# Reshaping a minibinder against a Magnetospirillum STAS domain

The surface this binder covered was mostly helical, with small and hydrophobic side chains interspersed with a few charged ones. It belonged to a STAS domain-containing protein from *Magnetospirillum*, and the 93-residue minibinder lay across it with its third and fourth helices.

Target sequence: MGQTLDYKFDGDSIHLSGDLVFDAHPQWRQMLRQMPAPRPNSRIRLDMTGLRQLDAAGLGLLLITHDTLKAQGASLTVTAPQGQVRRVLEVSGFAAMVEIES

Starting binder: SFLQLYKDFKGNPGITEKQLKKVLRKIKKKLKKLKKKNKKSKDIQELANLALDGYKKTLKRIAKDGEKERVKKKKQLAEPSFAVVFRLMKMSQ

The two are predicted to dock like this:
């Protein structure tokens, strides 16, 4: 297993698996480059069912992505964060900034 | 203040590597001070520890990349850590 983070596009959803951590910088930035420019009022859904770990760098990447999409008139939602990932999102108050769905 | 350090990072497109490292070290110092002042807040302790670990990894990568790596790329590596600090600052108010 050579990759830290994997992603798969499915319409307006992106299915994440693995670890969204410091070493995932290249995979995350490549994912953003592969996204078409979001339309105003569009919603981008990050499915975290398969996401096992989230560290400070990963949280920072999520915060930056939130700000970027908001500046483009789009919104970010997060679905199914579990275990350690859910705890980090809760402790950081990410739920107050981004819609989190079960 | 955390806010001023963040503005110095965001508002300086011509930042040198020396300046970048200095800002990162100042943030690390302020995070340790924030922990001492907020010993009773479990959320602040946990997020501050997360941020300190992130800064440690960032400084380590910048040192490993050496002088040949572009400052713009090093700034990009540090950007997520600053986003977390900004969030922590809002929680500590």
């Amino acid at each position: 297993m050579g990759q830290t983070l994997d992603y798969k596009f499915d319409g307006d959803s992106i299915h994440l698996s693995g670890d969204l951590v410091f070493d995932a910088h290249p995979q995350w930035r490549q994912m953003l480059r592969q996204m078409p420019a979001p339309r105003p009022n569009s919603r981008i859904r990050l499915d975290m069912t398969g996401l096992r770990q989230l560290d400070a760098a990963g949280l920072g990447l999520l915060l930056i992505t939130h700000d970027t999409l908001k500046a483009q008139g789009a919104s970010l939602t997060v679905t199914a964060p579990q275990g350690q990932v859910r705890r980090v999102l809760e402790v950081s108050g990410f739920a107050a900034m981004v819609e989190i769905e079960s | 203040s955390f806010l001023q350090l963040y503005k110095d990072f965001k508002g300086n497109p011509g930042i040198t590597e020396k300046q970048l490292k200095k800002v990162l070290r100042k943030i690390k110092k302020k995070l340790k001070k924030l922990k001492k002042k907020n010993k009773k807040s479990k959320d602040i302790q946990e997020l501050a520890n997360l941020a300190l670990d992130g800064y440690k990894k960032t400084l380590k990568r910048i040192a490993k990349d050496g002088e040949k790596e572009r400052v713009k790329k090093k700034k990009q590596l540090a950007e997520p850590s600053f986003a977390v600090v900004f969030r922590l600052m809002k929680m500590s108010q």

On the target, F22 and D23 marked one end of the site, the stretch from D55 to I64 ran through the middle, and R87, V91 and S92 lay at the other end. Every structure here, and every gain, loss or tie, was estimated by computation and not measured. Each mutant was built on the current lead, the best design so far, and compared with it. All mutations were in the binder.

## S41N

S41 sat in a binder loop, with no lasting contact with the target. The mutant ranked about the same as the starting design and was set aside. Asparagine made no steady contact either, which probably explains the tie.

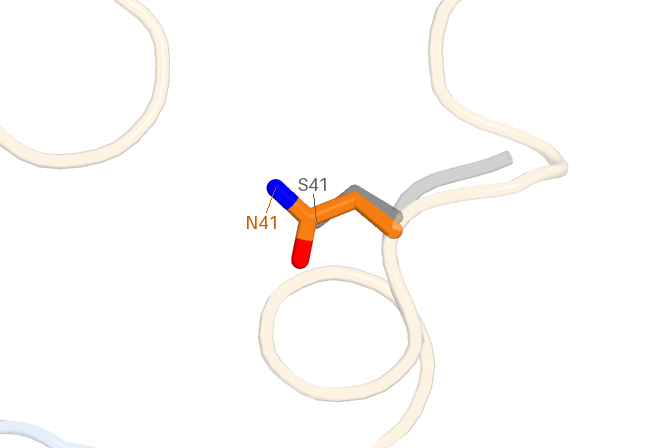
S41N, with no target residue near enough to draw; close-ups show the old side chain in gray, the new in orange and target residues in blue. Only one of the repeated predictions is pictured each time, with dashes for its possible hydrogen bonds; some don't hold up in repeat predictions, and the text doesn't count them.

## K57Q

K57, on helix 3, lay against the target's F22 and formed a salt bridge with its D55. Glutamine was predicted to destabilize the complex severely, and no reliable binding arrangement emerged. Losing the positive charge that paired with D55 was the likely cause.

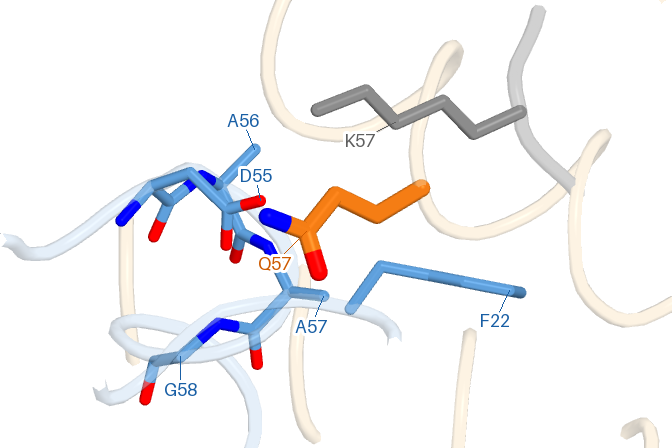
K57Q overlaid on the earlier design's pose, near target F22, D55, A56 and A57.

## E46K + R61W

Both helix 3 residues formed salt bridges: E46 with target R87, and R61 with target D23. They also touched the target's V91 and F22, respectively. The double mutant ranked worse and could not be placed with confidence. Lysine might have repelled the target's arginine, but the two mutations' effects could not be separated.

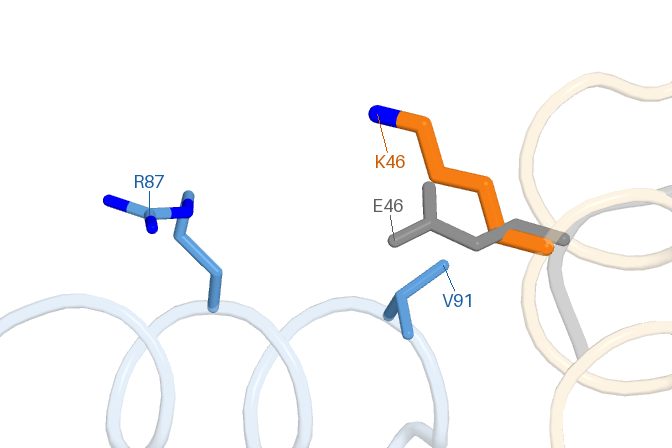
E46K beside target R87 and V91.

## L47W

L47, on helix 3, rested against the target's S92. The predicted effect of tryptophan was strongly negative. The binder's position became uncertain, perhaps because the large indole ring did not fit where leucine had.

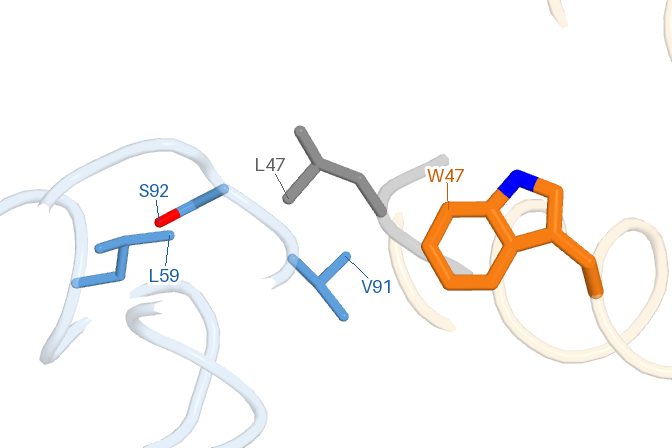
L47W overlaid on the earlier design's pose, near target L59, V91 and S92.

## R87W

The binder's own R87, on helix 4, hydrogen-bonded to the backbone of target S92 and lay against S92, G93 and M97. This mutant ranked far worse, with no dependable model of the complex. A rigid ring probably could not reproduce arginine's long, flexible reach to that backbone.

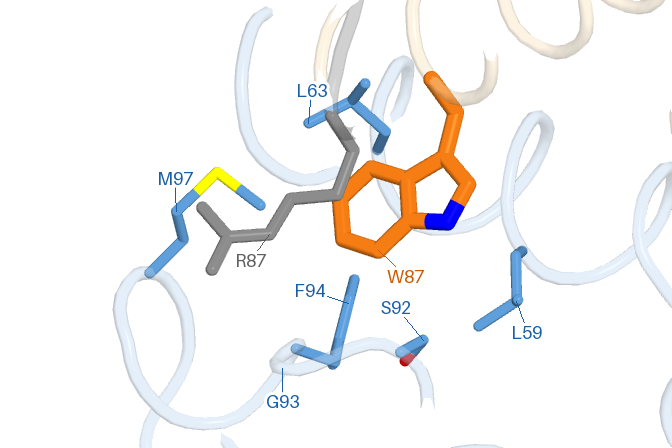
Binder R87W among target L59, L63, S92, G93, F94 and M97.

## S41N + D43N

S41 had no steady partner, while D43, on helix 3, only grazed the target's V91. Together the mutations were predicted to stabilize the complex greatly, and the mutant became the current lead.

N41 still made no steady contact, but N43 settled against V91. Since S41N alone had changed little, D43N was the likely driver. A neutral amide may be easier than a charged group to tuck beside valine.

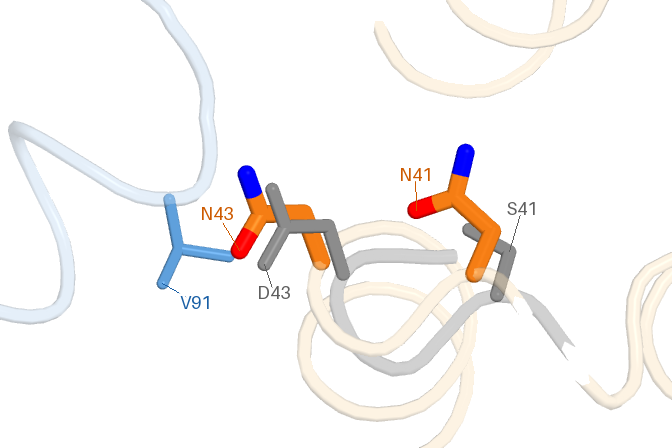
S41N + D43N, with target V91.

## T58I

T58, on helix 3, just brushed the target's F22. Isoleucine ranked better and was carried forward. It packed against the aromatic ring, and that added hydrophobic contact plausibly outweighed the loss of contacts from binder E79 and P80 to target I64.

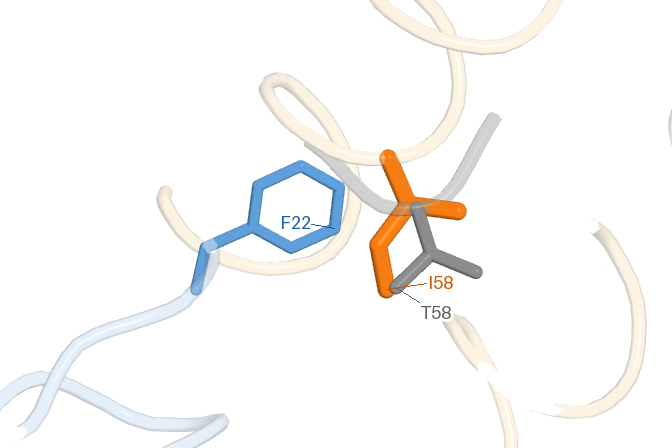
T58I next to target F22.

## E46L

In the current lead, E46 still formed its salt bridge with target R87. Replacing it with leucine had a large negative predicted effect. L46 made only glancing contact with target V88, apparently a poor trade for a charge pair.

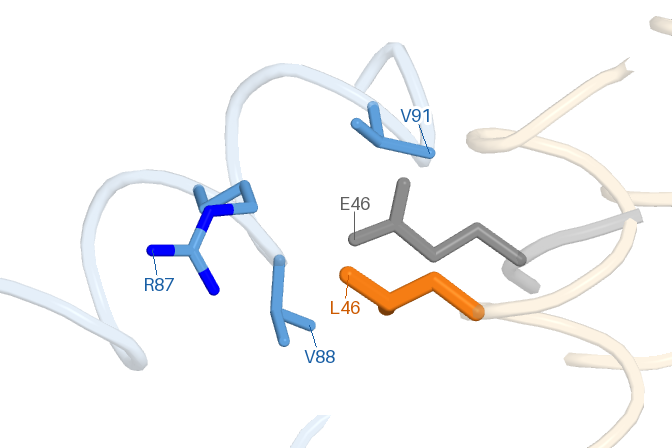
E46L near target R87, V88 and V91.

## E46D

Aspartate shortened the same partner of target R87 by one carbon while keeping its charge. The mutant ranked far worse.

The salt bridge survived, binder P80 regained target I64, and binder R87 gained packing and a backbone hydrogen bond with target G93. These contacts did not explain the drop, though glutamate's extra reach or greater helix preference may have mattered.

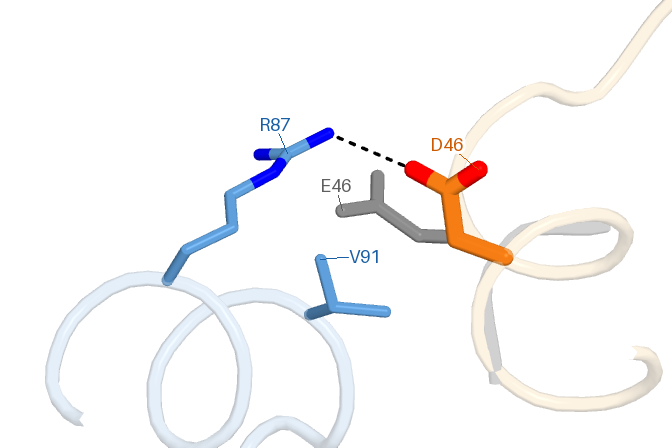
E46D facing target R87 and V91.

## A51R

A51, on helix 3, lightly touched the target's A56. Arginine was predicted to be strongly destabilizing, and the binder found no convincing placement. There may have been too little room for a long, charged side chain.

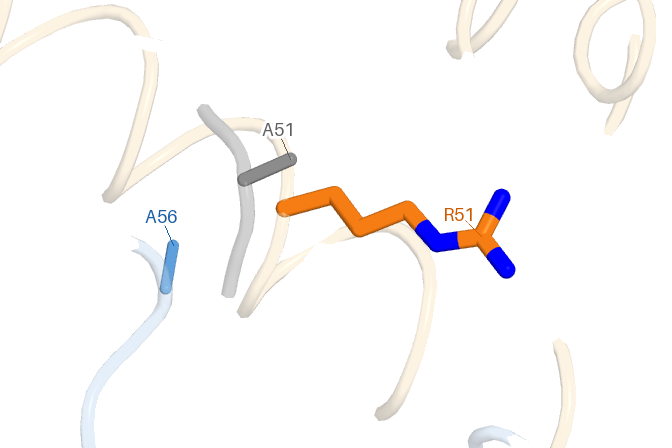
A51R overlaid on the earlier design's pose, near target A56.

## N43K

N43 lay against the target's V91. With lysine there, the design ranked far worse. K43 still touched V91, but the binder shifted, and its L50 and M91 lost contact with target V88 and S92, respectively. Like the original aspartate, lysine may have brought charge to a spot better suited to a neutral group.

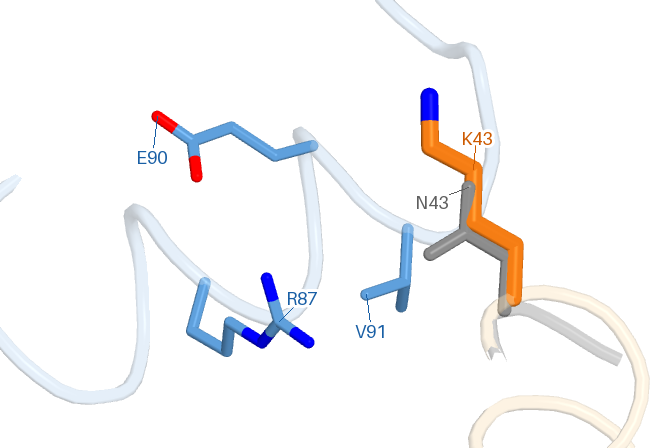
N43K near target R87, E90 and V91.

## L50W

L50, on helix 3, nestled against target D55, A56 and V88. The predicted effect was sharply negative, and the complex could not be modelled confidently. Tryptophan probably overfilled a space that leucine already occupied well.

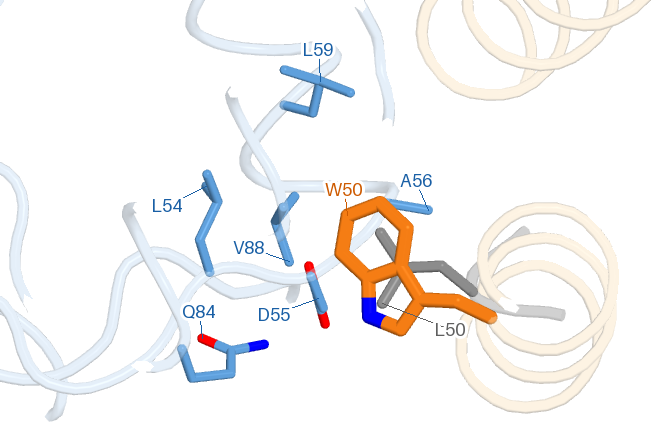
L50W surrounded by target residues including D55, A56, L59 and V88.

## N43D + I58A

N43 touched target V91, and I58 touched target F22. This pair of mutations was predicted to destabilize the complex substantially. Both contacts persisted, and binder L77 picked up target H25. Restoring the charge at 43 and shrinking the side chain at 58 could each have hurt, but neither was tested alone on this lead.

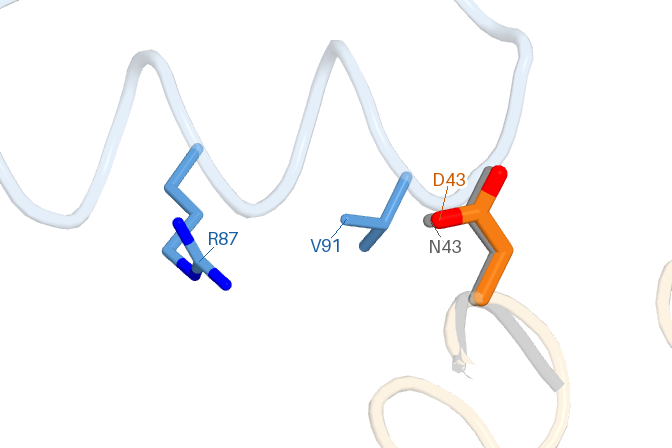
N43D beside target R87 and V91.

## R61Y

R61 paired with the target's D23 and leaned on its F22. Tyrosine left the ranking essentially unchanged, so the current lead stayed. Y61 kept the F22 contact without the salt bridge, suggesting that this charge pair contributed little or that aromatic packing made up for it.

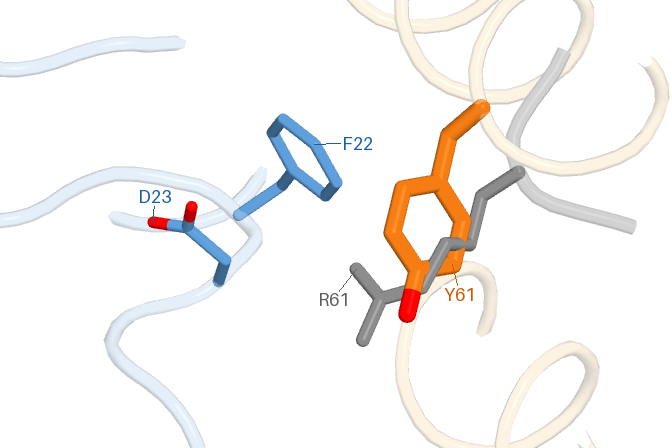
R61Y with target F22 and D23.

## P80T

P80, in helix 4, sat against target A57, G60 and L61. Threonine had a positive predicted effect, giving a new current lead.

T80 kept the same partners, but contacts changed elsewhere. Binder L47 reached target L59, and binder K73 and Q76 reached target F22. Meanwhile, binder R61 lost F22, and binder V84 lost target A56 and L59. Proline cannot donate a backbone hydrogen bond, so replacing it may have let the helix settle more favorably.

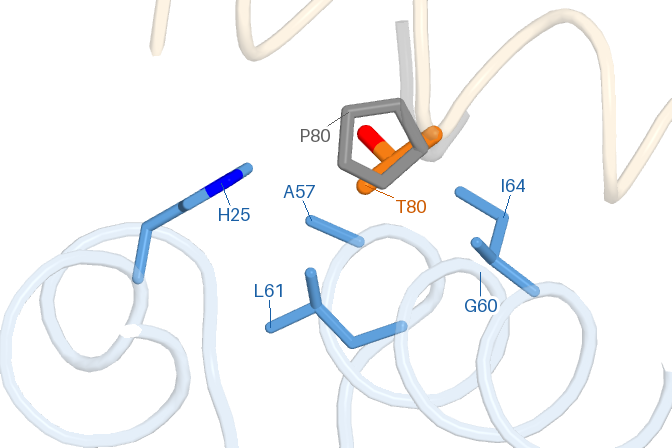
P80T against target H25, A57, G60, L61 and I64.

## R61E

R61 now held only its salt bridge with target D23. The predicted effect of reversing its charge was neutral, and the mutation was not kept. E61 had no stable contact with the target, which suggested that the bridge was dispensable.

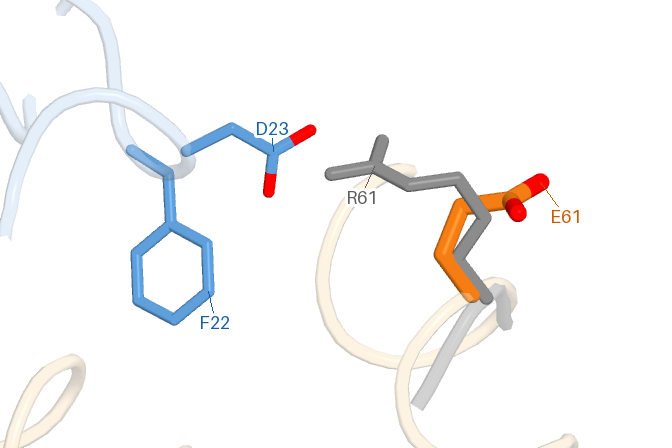
R61E near target F22 and D23.

## L47V

L47 now contacted the target's L59 and S92. The valine mutant ranked about level with the current lead and did not replace it. V47 touched target V91 and S92, while binder V84 regained L59. Unlike tryptophan, the smaller side chain seemed to be accommodated by a modest exchange of contacts.

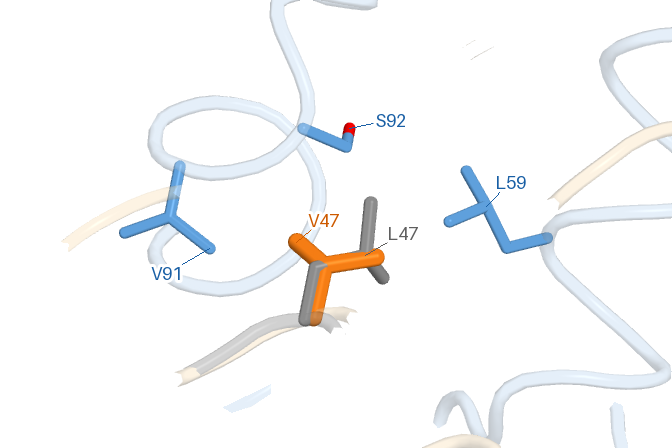
L47V near target L59, V91 and S92.

## I62R

I62, on helix 3, rested on the target's F22. Arginine was predicted neither to stabilize nor to destabilize the complex appreciably, and isoleucine stayed. R62 formed a salt bridge with target D23 in place of the ring contact, apparently an even trade.

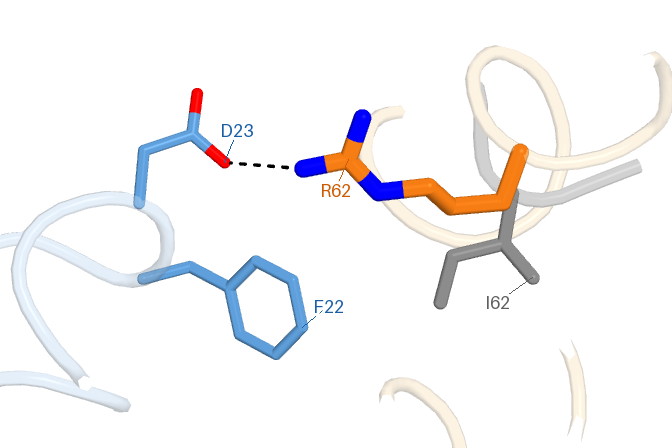
I62R beside target F22 and D23.

## The final design: S41N + D43N + T58I + P80T

The best design overall carried these four mutations. It ranked far better than the start, and its interface was predicted with confidence.

Final binder: SFLQLYKDFKGNPGITEKQLKKVLRKIKKKLKKLKKKNKKNKNIQELANLALDGYKKILKRIAKDGEKERVKKKKQLAETSFAVVFRLMKMSQ

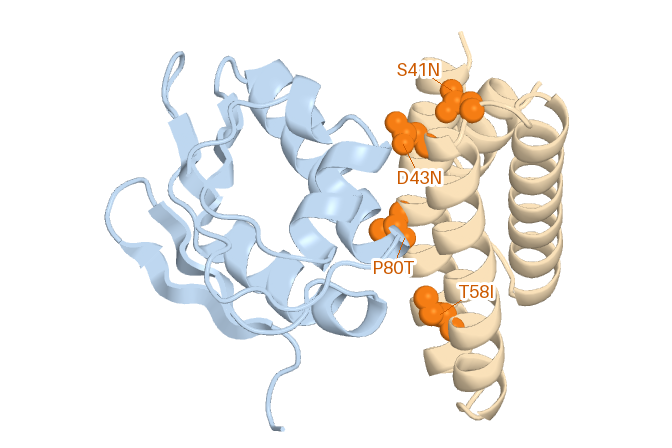
The final complex, with the target in pale blue, the binder in pale orange and the side chains that differ from the start as orange spheres.

## What this target wants

Around the target's R87, V91 and S92, the predictions favored neutral asparagine at binder position 43, glutamate at 46 and arginine at 87. Charge alone was not enough at 46, where aspartate kept the salt bridge yet ranked far worse.

Through the middle of the site, they favored modest side chains: leucine or valine at binder position 47, leucine at 50, alanine at 51, and threonine over proline at 80.

Near the target's F22, they favored hydrophobic isoleucine at binder position 58. Lysine at 57 also looked worth keeping, although it was not among the final model's steady contacts. Binder positions 61 and 62 were more forgiving, and salt bridges to target D23 brought no clear predicted advantage.

The changes to avoid, by these predictions, were tryptophan at binder positions 47, 50 or 87, arginine at 51, glutamine at 57, a charge at 43, and replacing the glutamate at 46.